# Mutating a minibinder against dynein light chain roadblock

The target, dynein light chain roadblock: MVGEAAAVLPGSAEVEETLKRIQSQKGVQGIIVVNSEGIPIKSTMDNSTTIQYAGLMHSFIMKARSTVRDIDPQNDLTFLRIRSKKNEIMVAPDKDYFLIVIQNPTE

The starting minibinder, 89 residues long: MITEEEKEIEKKLILRPVVKAALEDGIDDIEVEIITSDGDIIDIDKFYYADYFIENYDDFVEEYKDNEKVYNRLDKVKENYLKILEKRQ

Modelled complex:
Amino acid sequence: MVGEAAAVLPGSAEVEETLKRIQSQKGVQGIIVVNSEGIPIKSTMDNSTTIQYAGLMHSFIMKARSTVRDIDPQNDLTFLRIRSKKNEIMVAPDKDYFLIVIQNPTE
Amino acid sequence: MITEEEKEIEKKLILRPVVKAALEDGIDDIEVEIITSDGDIIDIDKFYYADYFIENYDDFVEEYKDNEKVYNRLDKVKENYLKILEKRQ
């Protein structure tokens, strides 16, 4: 489900509807959209939480994406999931943006 | 499609940044899944992270000696990872 929303560009009515749909799913704590530089451009969470997650996840996904590309330049990262006891964080790149979804942990 | 050897190289290259991020955020039982455009799945479970952290423990102590928040937790994190490894069959 979350991966399907990653194809939606920020700033359109389609994007806003998609973010509302994802946010309404059970267990979703919040959604953050960041640009290629890691600057949050849309968020359903408070400012301090948004900045913390955006910076951390941008650094991590850029490294993971670079690693995938370095091994095979025709390959790319399309989805990243980090799961812990505290939460589950999913990140999907979409053109020049990254969609970050924070949700309750799944087992 | 990437080979199993190439998947292991990718895991090793991203293990350090992931462990560092987890240490800085106080997370000690993480799992990572990466899906690539070729349809490959790179799955790094908690045992892989535990092995990596224990094997490189002295390096992490040296790297974080000036970061009191992380440094003060390293002993606890080591204990938790050792417990995780003891449960592996």
């Amino acid at each position: 489900m979350v991966g399907e929303a990653a194809a939606v560009l920020p700033g359109s009515a389609e994007v806003e509807e998609t973010l509302k749909r994802i946010q309404s799913q059970k267990g979703v704590q919040g959604i953050i959209v960041v640009n290629s530089e890691g600057i949050p451009i849309k968020s359903t969470m408070d400012n301090s939480t948004t900045i913390q997650y955006a910076g951390l996840m941008h650094s991590f996904i850029m490294k993971a994406r670079s690693t995938v590309r370095d091994i095979d330049p025709q390959n790319d990262l399309t989805f990243l999931r980090i799961r812990s006891k505290k939460n589950e964080i999913m990140v999907a790149p979409d053109k020049d943006y990254f969609l970050i979804v924070i949700q309750n942990p799944t087992e | 499609m990437i080979t199993e050897e190439e998947k292991e190289i990718e895991k090793k290259l991203i293990l350090r940044p992931v462990v560092k991020a987890a240490l800085e955020d106080g997370i000690d039982d993480i799992e990572v899944e990466i899906i690539t455009s070729d349809g490959d799945i790179i799955d790094i479970d908690k045992f892989y992270y535990a092995d990596y952290f224990i094997e490189n423990y002295d390096d992490f102590v040296e790297e974080y000696k000036d970061n009191e928040k992380v440094y003060n937790r390293l002993d606890k994190v080591k204990e938790n990872y050792l417990k995780i490894l003891e449960k592996r069959q």

The site had a helical face and a strand edge. The binder's first helix lay along target L56, F60, K63, A64, T67 and I71. Its first strand paired with the target backbone from T78 to R83, and the following loop hydrogen-bonded to target N75 and D76.

Nothing was assayed: all structures and effects on binding were model predictions. Each mutant was built on, and compared with, the best design so far, called the incumbent.

## I2F

Checked in silico, I2F looked like a large upgrade. In the binder's N-terminal loop, isoleucine had only grazed target N75, whereas phenylalanine rested against V68, I71 and N75. The larger ring probably covered a hydrophobic patch beyond isoleucine's reach. This mutant became the incumbent.

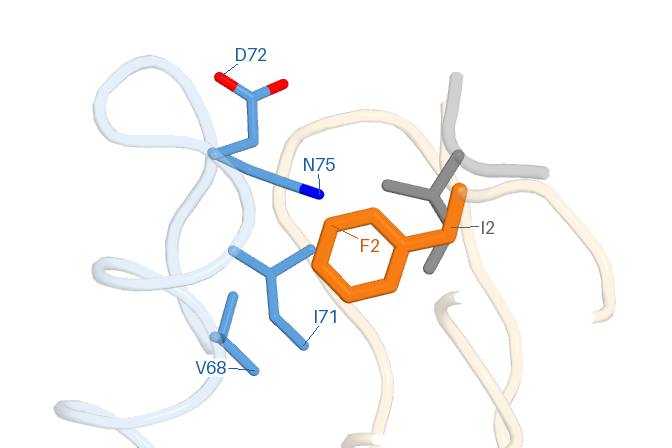
I2F beside target V68, I71, D72 and N75, with the old side chain gray, the new one orange and target residues blue. The close-ups each come from a single predicted structure, whose polar contacts are dashed; a bond that most other predictions lack is treated as absent in the text.

## D29L+I34V

For D29L+I34V, the predicted binding verdict was neutral, and the incumbent stayed. Binder loop residue 29 lost its hydrogen bond to target K85, and the shortened strand residue 34 kept target L77 but lost L80. New backbone hydrogen bonds from binder D28 and I30 may have compensated.

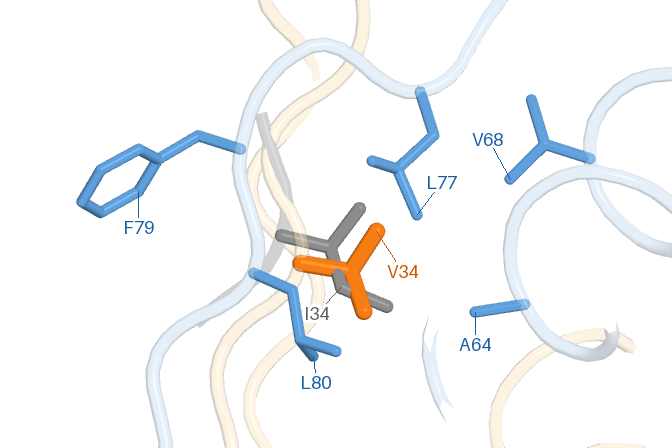
I34V with target A64, V68, L77, F79 and L80.

## E6Y

Against the target, E6Y was predicted to perform far worse than the incumbent. The helix glutamate had leaned on target I71, but tyrosine found no steady partner. Binder F2 also lost target V68 and N75, suggesting that the mutation unseated the nearby ring.

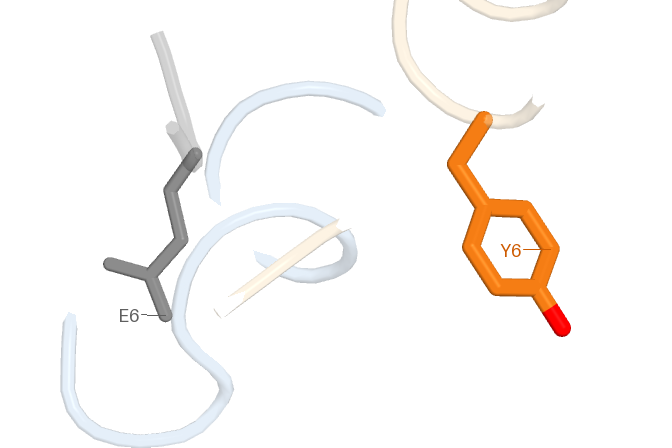
E6Y, with the old binder laid onto the new pose and no target residue close enough to draw.

## L13Q

In silico, L13Q looked like a wash and was not kept. Glutamine preserved leucine's contact with target T67 and added K63, while binder E10 lost its hydrogen bond to T67. This helix position apparently tolerated a flexible polar side chain.

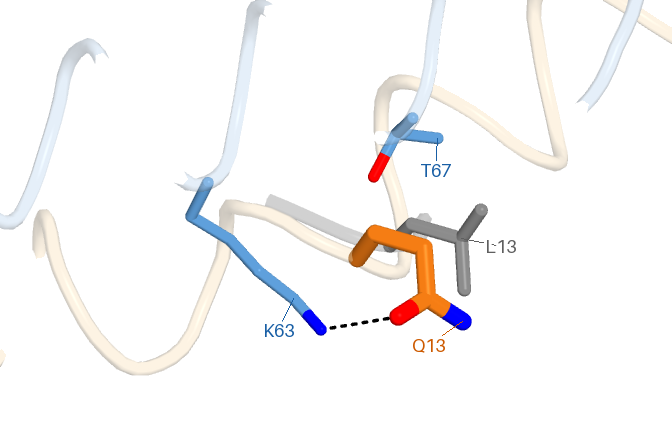
L13Q with target K63 and T67.

## I34L

The computed verdict on I34L was neutral, leaving the incumbent in place. Both isomers touched target L77 and L80, so the branching of this hydrophobic side chain seemed to matter little.

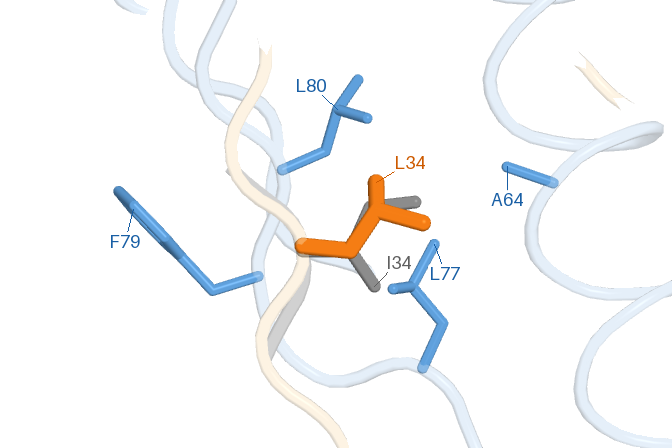
I34L with target A64, L77, F79 and L80.

## E24Y+D40Q

E24Y+D40Q performed far worse than the incumbent in the model. Binder E24, in the helix, had skimmed target L56, and D40, in the second strand, had hydrogen-bonded to target N75. The mutant could not be placed reliably on the target, so its contacts offered no explanation, and neither mutation could be singled out.

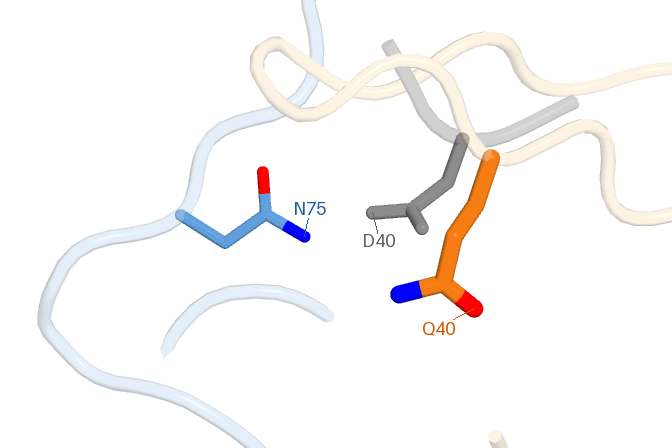
D40Q with target N75.

## E6M+T36L

Checked computationally, E6M+T36L looked like a downgrade. Methionine lost glutamate's contact with target I71, and binder F2 again slipped from target V68 and N75. On the strand, L36 added contact with target L77 but gave up threonine's hydrogen bond to N75. The resemblance to E6Y suggested a cost at position 6, though T36L may have contributed.

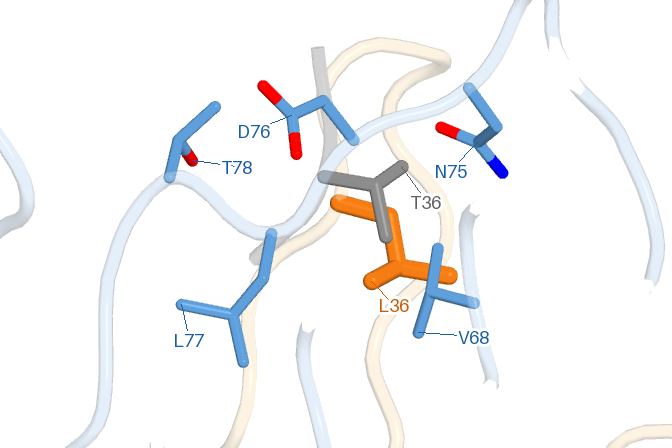
T36L with target V68, N75, D76, L77 and T78.

## L13F+D29L

For L13F+D29L, the modelled verdict was neutral, and neither mutation was kept. Binder F13 met target T67 as leucine had. Binder L29 lost target K85, but its neighbours D28 and I30 again gained backbone hydrogen bonds to target K85 and R83, perhaps offsetting the loss.

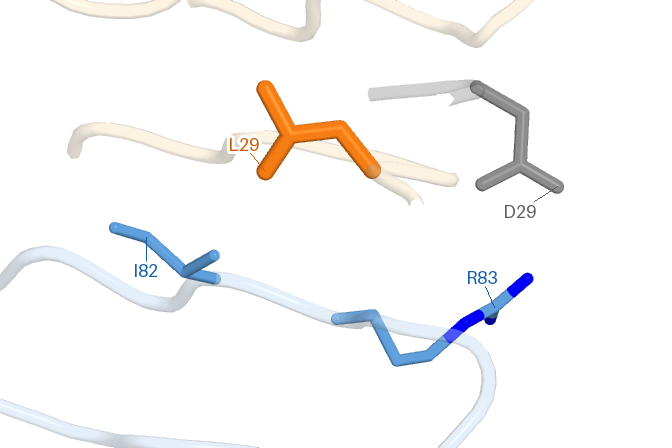
D29L with target I82 and R83, the old binder laid onto the new pose.

## A21I

A21I was predicted to perform better than the incumbent. Alanine had scarcely reached target L56, while isoleucine settled against M57 and F60, plausibly filling hydrophobic space beneath the binder helix. Binder E24, I30 and V32 also gained contacts with target L56, I82 and F60, respectively. The incumbent now carried I2F+A21I.

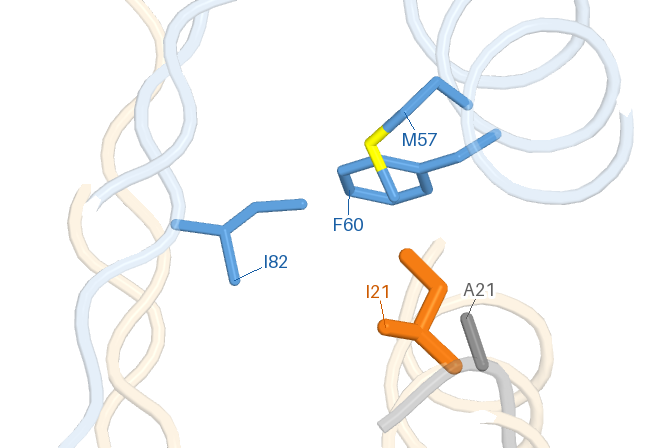
A21I with target M57, F60 and I82.

## L13F

Checked alone in silico, L13F looked like a downgrade. The ring kept target T67 and added K63, but binder E10 lost its hydrogen bond to target T67 and its contact with V68. L13Q had lost that bond without penalty, and L13F+D29L had been neutral, so the cost may have depended on the surrounding sequence.

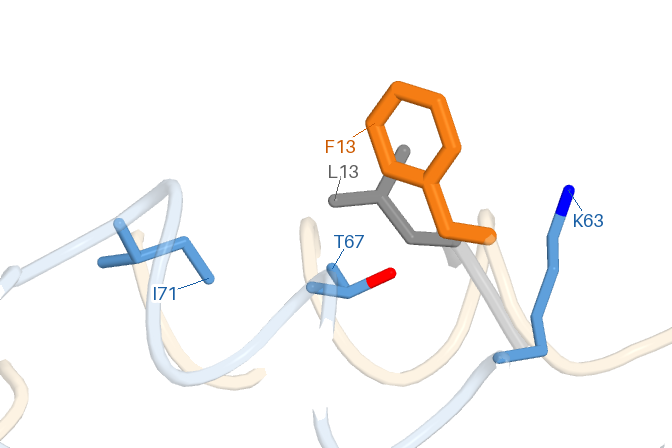
L13F with target K63, T67 and I71.

## F2I

The predicted verdict on F2I was strongly unfavorable. Restoring isoleucine gave up target V68 and I71 and left only a glancing contact with N75. Binder I9 and E10 lost contacts too, supporting the idea that the ring anchored this end of the helix. F2 stayed.

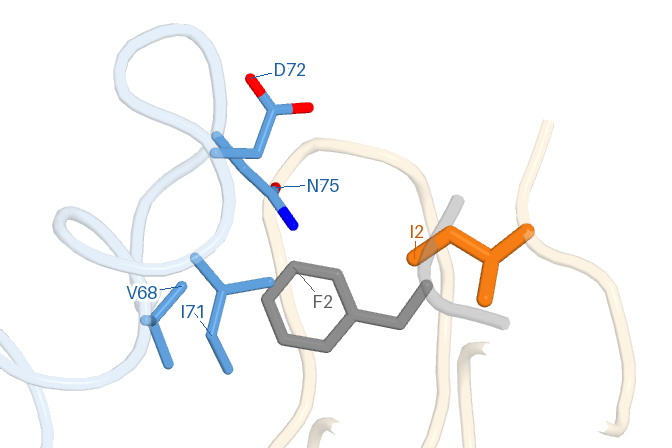
F2I with target V68, I71, D72 and N75.

## E10V+D25L

Against the target, E10V+D25L was computed to outperform the incumbent. Binder E10 had hydrogen-bonded to target T67 and the V68 backbone, whereas valine lay against T67 and I71. Binder D25 had made a hydrogen bond to target Q52 and a salt bridge with K86, whereas leucine nestled against Q52, Y53 and L56.

Nonpolar side chains probably suited this face because they avoid the cost of stripping water from a carboxylate, although neither mutation was tested alone. Both joined I2F and A21I in the incumbent.

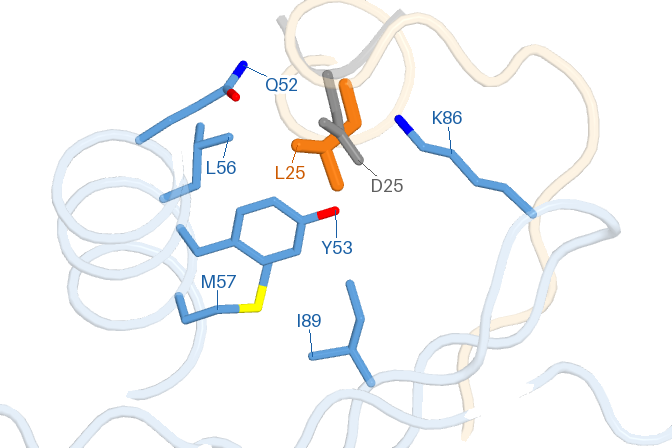
D25L with target Q52, Y53, L56, M57, K86 and I89.

## K20H

In silico, K20H looked like a wash and was dropped. Neither lysine nor histidine made lasting contact with the target from this helix position, which likely explained the indifference.

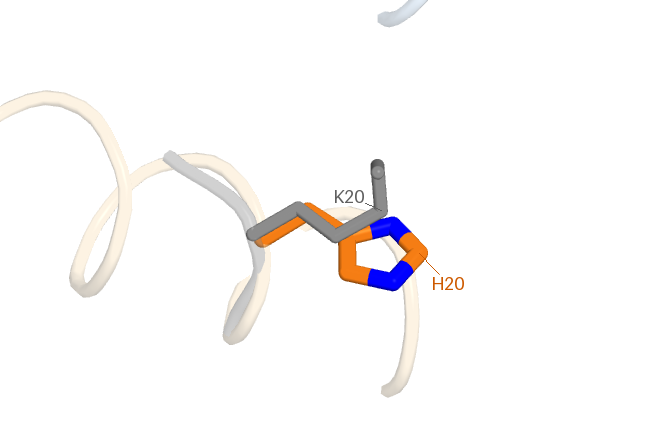
K20H, with no target residue near enough to draw.

## S37N

For S37N, the predicted verdict was neutral, so serine stayed. Asparagine kept the loop's hydrogen bonds to target D76 and T78. Those from this position to target N75 disappeared, as did one from binder D38, but the new side chain's contact with N75 and D76 may have made up the difference.

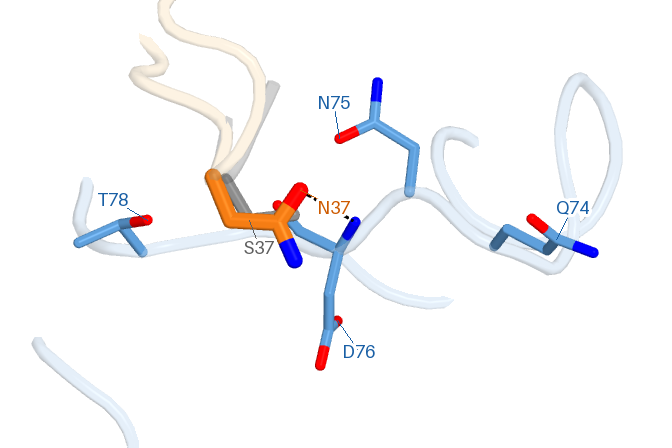
S37N with target Q74, N75, D76 and T78.

## I21T+I34L

I21T+I34L performed on par with the incumbent in the model and was not adopted. Threonine kept target I82 but exchanged M57 and F60 for L56, while binder L34 added target L80 to L77. Either threonine's branched shape sufficed at position 21, or the two mutations offset each other.

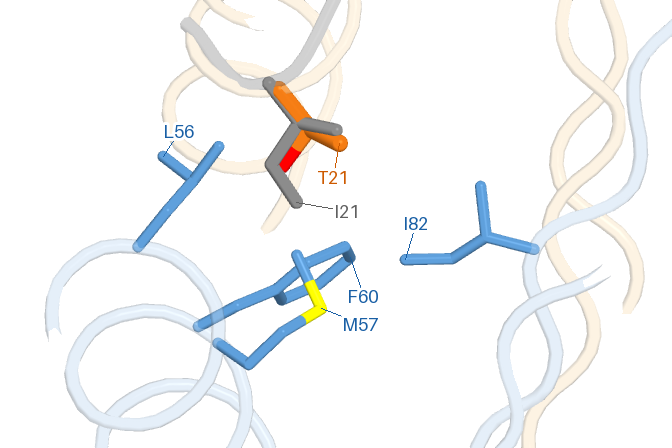
I21T with target L56, M57, F60 and I82.

## I30W

Checked computationally, I30W looked like a downgrade. Tryptophan retained target I82 and reached S84, but binder P17, I21 and I27 lost their respective contacts with target F60, I82 and S84. The bulky ring in this loop probably displaced its neighbours.

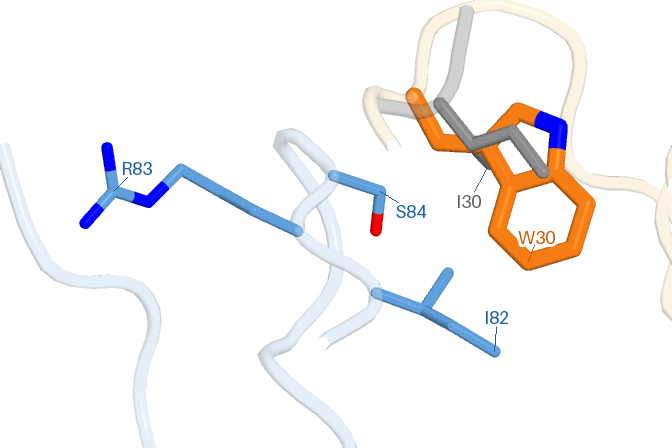
I30W with target I82, R83 and S84.

## I27T

The computed verdict on I27T was neutral, and the incumbent stood. Isoleucine had touched target S84 and K86, while threonine kept only S84, suggesting that this loop contact with K86 contributed little.

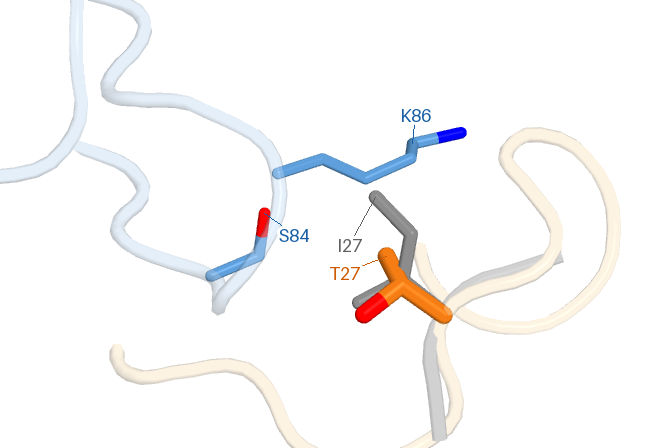
I27T with target S84 and K86.

## I2F+E10V+A21I+D25L

The best design overall carried these four mutations. It was predicted to bind far better than the start, with a confidently modelled interface.

Its sequence: MFTEEEKEIVKKLILRPVVKIALELGIDDIEVEIITSDGDIIDIDKFYYADYFIENYDDFVEEYKDNEKVYNRLDKVKENYLKILEKRQ

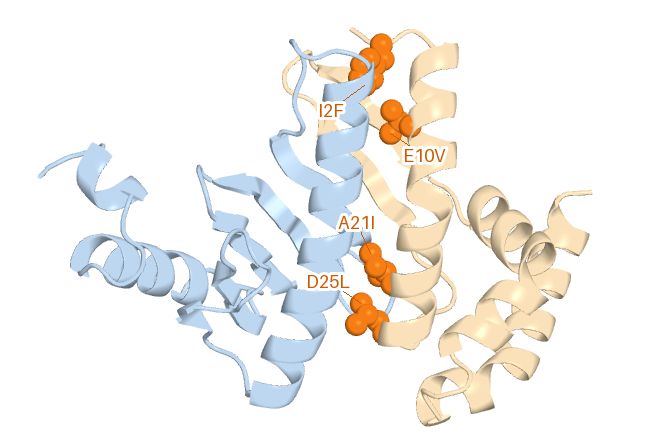
The whole final complex, with the target pale blue, the binder pale orange and the side chains that differ from the start as orange spheres.

## What this target wanted from a binder

The predictions favored hydrophobic coverage of the target's helical face. The clearest preference was an aromatic ring at binder position 2, against target V68 and I71. Position 21 favored a branched side chain over alanine near target M57 and F60, and valine at 10 with leucine at 25 was preferred to the pair of acids. Not every acid was dispensable, however: both mutants that replaced binder E6 fared worse.

Along the strand edge, the favored design kept backbone pairing through binder E31, E33 and I35, salt bridges to target R83 and R81, and hydrogen bonds around target N75. Binder position 34 accepted each aliphatic side chain tried, and positions 20, 27, 29 and 37 showed some latitude.

The predictions argued against adding bulk indiscriminately. Tyrosine at binder position 6, tryptophan at 30 and phenylalanine alone at 13 each cost contacts elsewhere, and E24Y+D40Q left no reliable pose. Larger side chains tended to be favored where they reached a hydrophobic patch and left their neighbours seated.